Changing a minibinder against ribosomal protein uL23

The target is large ribosomal subunit protein uL23 from Pseudobdellovibrionaceae.

Target sequence: MKHLDLYPLITEKAALNAEAGTYVFKANQIYSKPEIRNFLEKKFDVKVESVRTAIFSRAQTNKRNAKVSKTYFKKVYVKLQKGMKIPLFEGV

Starting binder: SDDDDDDLSFLKFLLEVMREQKQEFLKKYSKSGSSSSSSRLLLRLHIRIYENVRRMYDEVKKNS

Structure prediction before any mutation:
Amino acid sequence: MKHLDLYPLITEKAALNAEAGTYVFKANQIYSKPEIRNFLEKKFDVKVESVRTAIFSRAQTNKRNAKVSKTYFKKVYVKLQKGMKIPLFEGV
Amino acid sequence: SDDDDDDLSFLKFLLEVMREQKQEFLKKYSKSGSSSSSSRLLLRLHIRIYENVRRMYDEVKKNS
């Protein structure tokens, strides 16, 4: 029973989404939408309207050699029902 | 209780990740010769969220 490795994604686009009521997180790609929804609803006592996800790979190329390593992550867009807020983003 | 331990574990994870992110932001911000409004916004946002997580951690720990 371990927690999800879910944490806020802090970028310009993510900040704009937070102002519009959509919270953006970064998570391991193995976590499904239902798992993410259930975790957030239980952890923050909120109701989620929708969850959108996108898988991104980060190709890290060393400038000196052509070796490419790929790291995968899941970007998560969470829209809450009206009047709900995640305490992490209070005052934002 | 076991729920409180899970909450502390998650909040501790967040604090650790955000501490690392802060160092990356500070390196980027102080290295740049120009300060952009986006960079200042991101740093303010990071600080605000970190303080919220810390507050939640302290609150759970006090009740455990």

All structures and binding changes here are computed predictions, not measurements.

The first mutant makes L42Y and N52Q in the binder's second helix. In silico, its affinity declines relative to the starting design, which remains the parent. In that design, L42 rests against target T11 and E12, while N52 lies on target L88 and hydrogen bonds to the backbone of P87, L88 and E90. The mutant cannot be placed reliably. Glutamine may hold the amide too far out for those bonds, though the bulkier tyrosine could also be responsible.

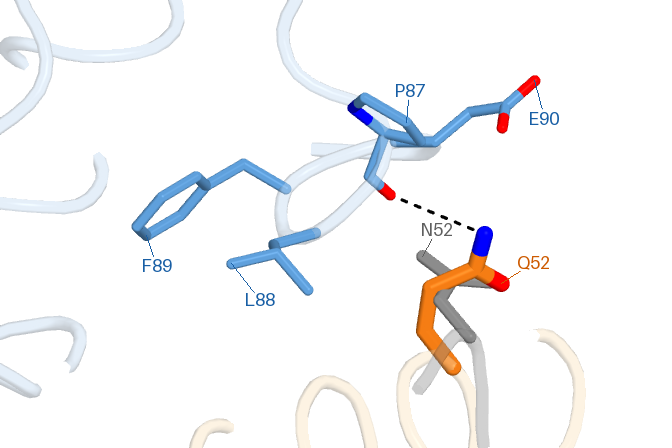
N52Q beside target P87, L88, F89 and E90, with the old side chain gray, the new one orange and target residues blue. These views use one predicted model apiece and draw its polar contacts as dashes; some don't hold up in repeat predictions, and the text doesn't count them.

The mutant with D6E and I49L is predicted to bind less avidly than the parent. On the first helix, the longer E6 reaches target M1 and bonds to its backbone. On the second, I49 sits against target I10, L88 and F89, and leucine trades L88 for V92. Shape may matter in this hydrophobic patch, but the two effects cannot be separated.

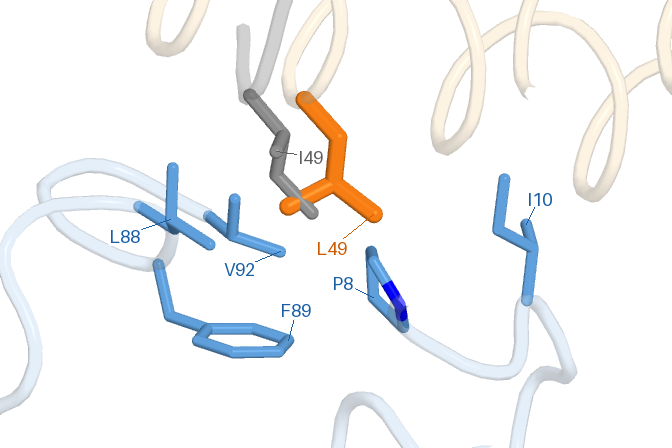
I49L with target P8, I10, L88, F89 and V92.

With F13L, L45I and N52L on the binder, predicted affinity decreases sharply. In the parent, F13 covers target D5 and Y7, and L45 meets target I10, A15 and V92. No dependable complex emerges for the mutant. Leucine cannot make the side-chain hydrogen bonds of N52, which is one plausible cause.

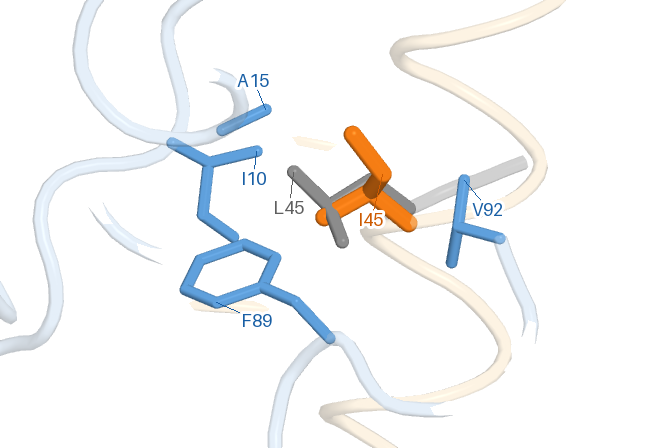
L45I with target I10, A15, F89 and V92.

The computed call for S9K, F13Q, L42G and N52S is a large loss. Binder S9 only grazes target H3, but the other changes remove an aromatic ring, strip away a leucine side chain and shorten a hydrogen-bonding one. With so much altered and the binding mode uncertain, no single change can be blamed.

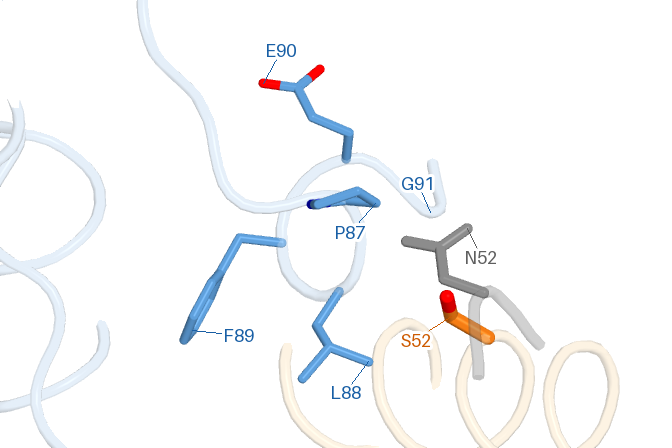
N52S with target P87 through G91.

Under S38R and L45W, predicted affinity holds steady. R38 replaces the serine's hydrogen bond to target E12 with a salt bridge. W45 keeps the leucine's partners and adds target A14 and F89, while binder I49 loses target I10 and L88. There appears to be room for a ring at 45, perhaps at a neighbour's expense. Neither change is kept.

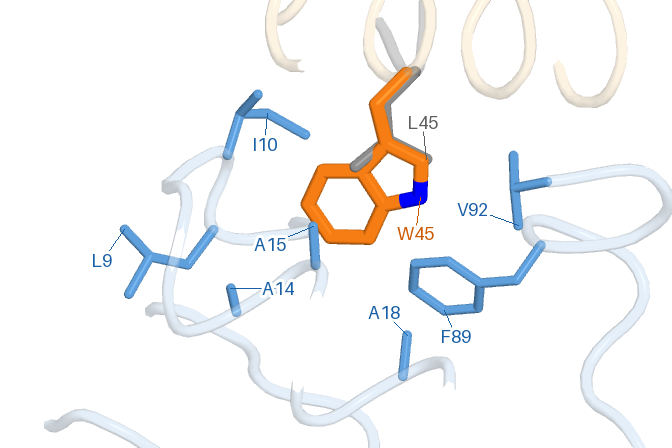
L45W with target I10, A14, A15, F89 and V92.

In silico, the Q21F and M56Y mutant's affinity falls far below the parent's. Binder Q21 sits at the fringe of target Y7, P8 and I10, and M56 lies against target F44 and P87. Rigid rings may fit poorly where these flexible side chains were, but the mutant's placement is too uncertain to show a clash.

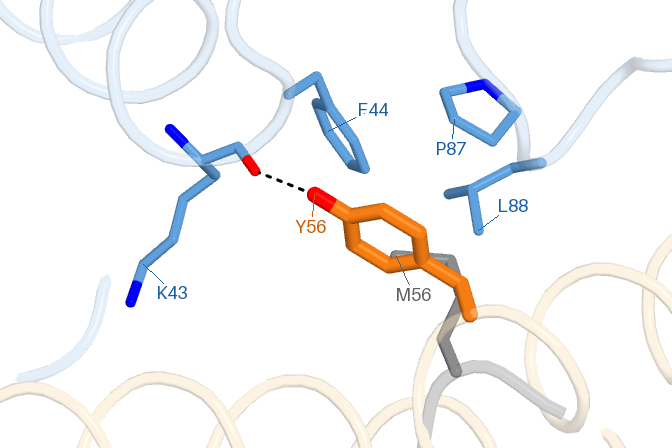
M56Y with target K43, F44, P87 and L88.

The mutant carrying F10Y and R48N is expected to bind about as well as the parent. Y10 keeps the phenylalanine's contacts with target H3, F39 and K43 and adds a hydrogen bond to the backbone of L6. N48 gives up the arginine's backbone bond to target G91, and binder I49 loses target L88. Gains and losses may cancel, and the parent stays.

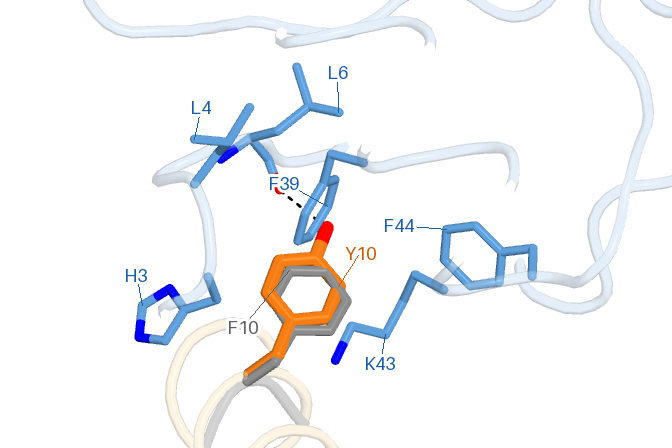
F10Y with target H3, L6, F39 and K43.

With L14I and L42F, modelled affinity matches the parent's. Binder residue 14 stays on target Y7 but exchanges L88 for P8, and F42 moves from target T11 and E12 to I10. Both positions seem to tolerate these hydrophobic alternatives, though neither is carried forward.

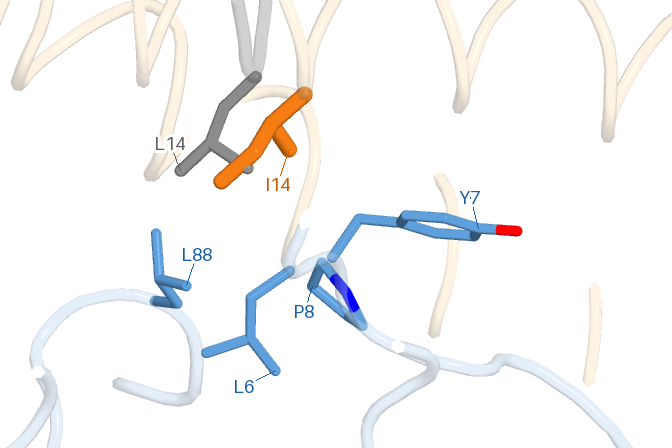
L14I with target L6, Y7, P8 and L88.

The predicted call for V17F and N52K is a heavy loss. Phenylalanine adds bulk where binder V17 meets target Y7, and lysine puts a long, charged side chain in place of a compact amide. As with every change at 52 so far, no trustworthy complex results, which casts suspicion on that position.

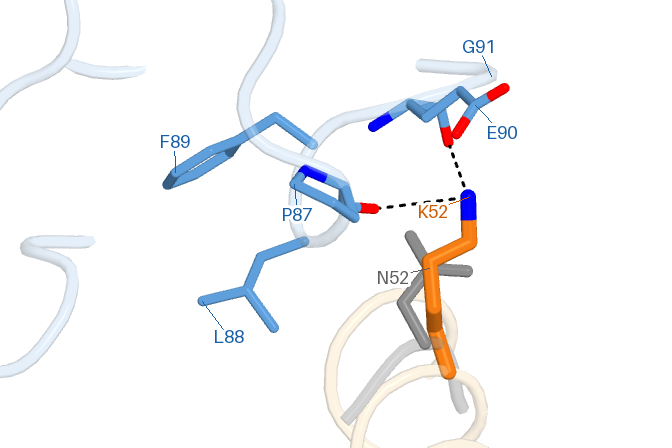
N52K with target P87 through G91.

Under F13Y, L14N and I49H, computed affinity goes down steeply. In the parent, L14 and I49 flank target L88 from opposite helices, and F13 helps cover target Y7. The mutant has no settled position on the target. Making this largely hydrophobic surface more polar probably costs packing and burial.

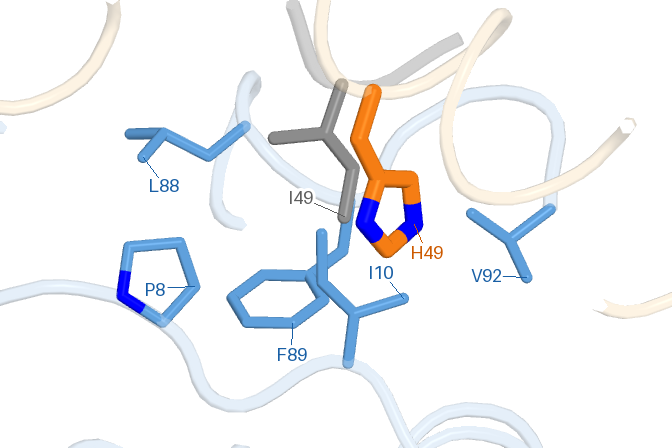
I49H with target P8, I10, L88 and F89.

In silico, the L15A and S34R mutant's affinity improves over the parent's. Neither position, one in the first helix and one in the loop, makes a lasting target contact before or after. Elsewhere, binder M18 gains target P8 and I10, while I49 loses L88. The effect may be indirect, since the changed residues' contacts do not explain it. This mutant becomes the parent.

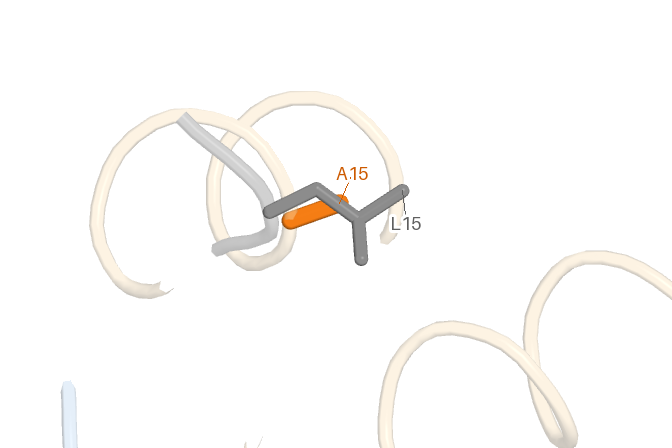
L15A, with no target residue near enough to be drawn.

The mutant with V17E and L42D is predicted to bind far less avidly than the new parent. E17 still touches target Y7. D42 bonds to the backbone of target E12 but abandons the leucine's contacts with I10 and T11, and binder L45 also loses I10. An acid beside a glutamate, with less cover over I10, seems a poor exchange, although E17 may contribute.

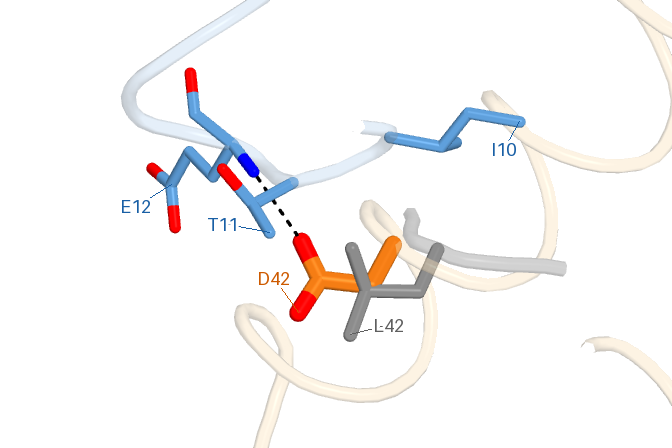
L42D with target I10, T11 and E12.

With L45V and K61L, predicted affinity is level with the parent's. The smaller V45 holds target I10 and V92 but no longer reaches A15, while binder I49 picks up target P8 and L88, perhaps compensating. Residue 61 stays off the interface. The parent is retained.

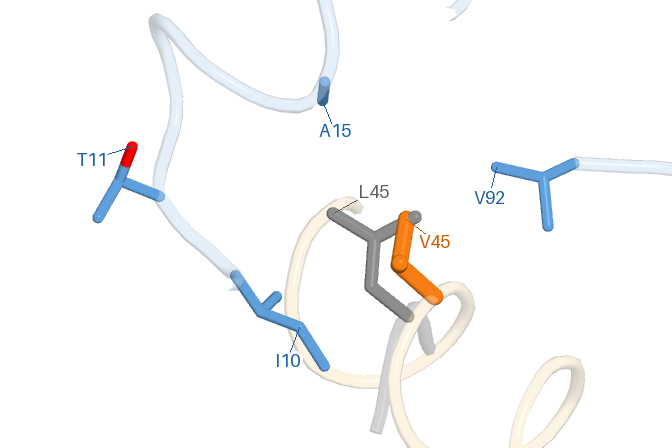
L45V with target I10, T11, A15 and V92.

The computed call for D3E, V17R and R48A is a gain. Binder E3 has no steady partner, R17 stays against target Y7, and A48 gives up target G91 and only brushes V92. Meanwhile binder Q21 forms hydrogen bonds to the backbone of target P8 and I10, and F13 reaches target L6. Better seating of the first helix may be the reason, and all three changes pass into the parent.

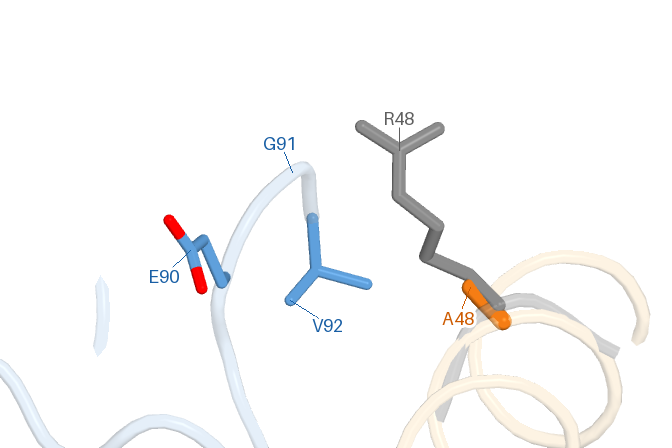
R48A with target E90, G91 and V92.

Under Q21W and N52F, predicted affinity drops a long way. The parent uses both amides to grip exposed target backbone, Q21 at P8 and I10, and N52 at L88 and E90. Bulky rings are unlikely to reproduce those bonds, and the mutant cannot be docked with any certainty.

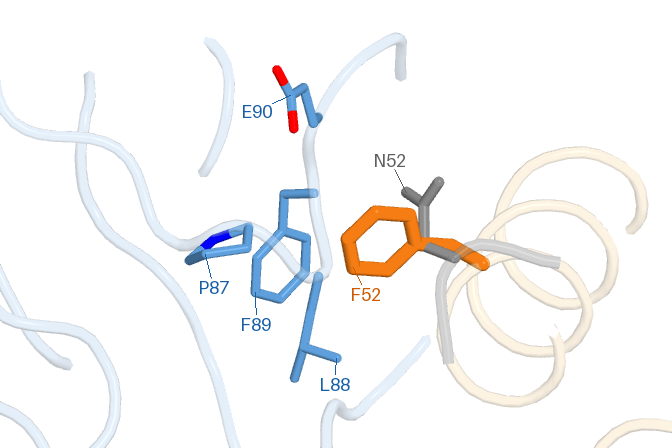
N52F laid onto the parent's pose, with target P87, L88, F89 and E90.

In silico, affinity with E24F and L45F rises above the parent's. Binder residue 24 remains clear of the target. F45 keeps target I10 and V92 and extends to A14, A15, A18 and F89, although binder H46 loses I10. Filling this hydrophobic pocket is the likeliest explanation, but size alone seems insufficient, since the earlier tryptophan mutant only broke even. Both changes are kept.

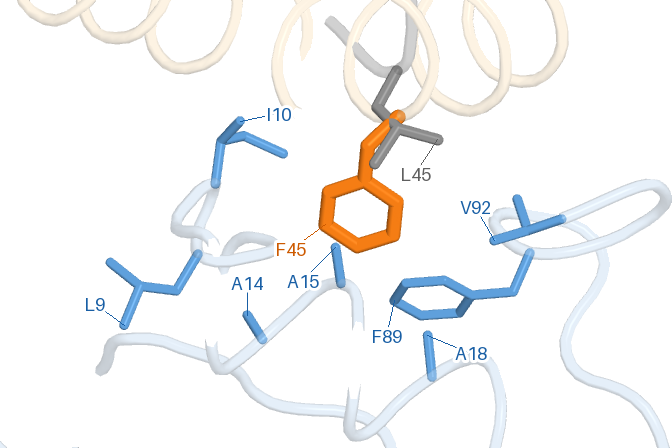
L45F with target I10, A14, A15, A18, F89 and V92.

The mutant with F10E and L42Y is expected to bind much less avidly than the parent. E10 makes a salt bridge to target K43 but loses the ring's contacts with H3 and F39, and binder D7 loses its own bridge to K43. Y42 retains target I10 and T11 but not E12. The glutamate seems to sacrifice packing merely to take over an existing ion pair, though Y42 may share the cost.

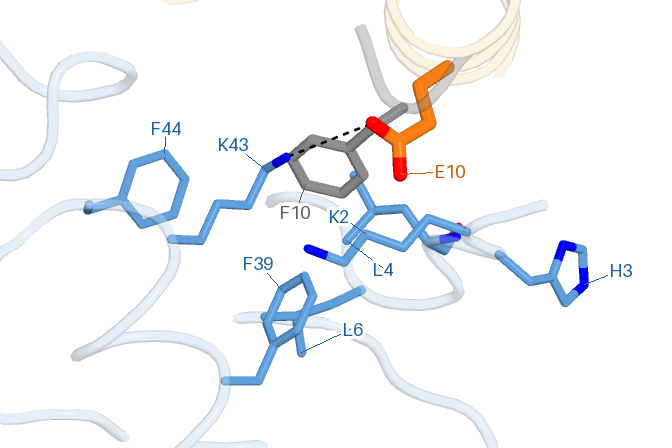
F10E with target H3, L6, F39 and K43.

With F10Y, S38A, L41R and A48R, predicted affinity increases over the parent's. Y10 again adds a backbone bond to target L6, and the restored R48 lies against target G91 and V92. A38 surrenders its hydrogen bond to target E12, and R41 leaves target A15, scarcely reaching E19. Having Y10 and R48 together may help, but neither is tested alone. All four changes are kept.

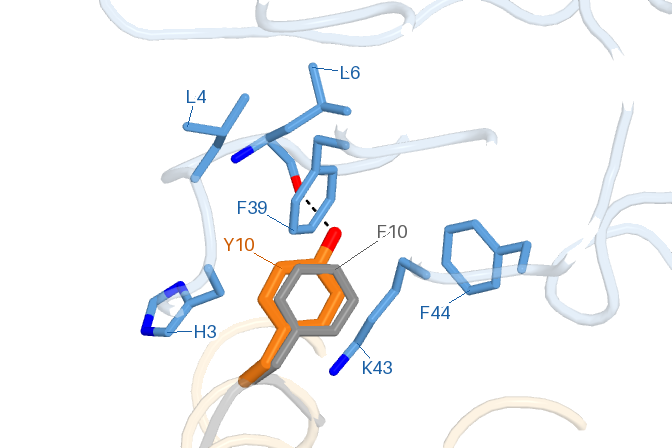
F10Y with target H3, L6, F39 and K43.

This mutant is the best of the run, with a confidently modelled interface and predicted binding far better than that of the starting design.

Final binder: SDEDDDDLSYLKFLAERMREQKQFFLKKYSKSGRSSSASRRLLRFHIRIYENVRRMYDEVKKNS

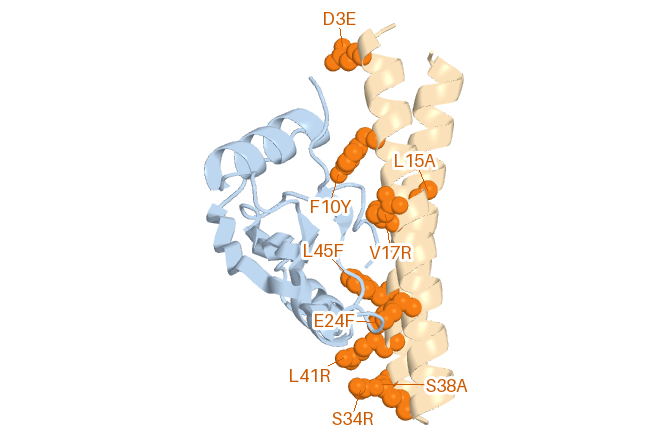
The final complex, with the target pale blue, the binder pale orange and side chains that differ from the start as orange spheres.

The predictions favor a hydrophobic face covering target Y7, P8, I10, L88 and F89, supplied by binder F13, L14, M18, F25, L42 and I49, with M56 against target F44 and P87. They favor phenylalanine at 45, in the pocket between target I10, A15 and V92, and an aromatic residue at 10, ideally a tyrosine that can also bond to the backbone of target L6.

Among polar residues, they favor Q21 and N52, whose amides bind target backbone. Every mutant that replaces either fares worse in the modelling, though always alongside other changes. At the rim, the final model pairs binder D7 with target K43, sets R17 against target Y7 and R48 against G91 and V92, and has Y29 and R34 engaging target E12. The predictions argue against acids at 10 or 42, polar replacements at 14 and 49, and rings at 21 or 52. A new hydrogen bond or salt bridge seems a poor bargain here when it costs hydrophobic packing.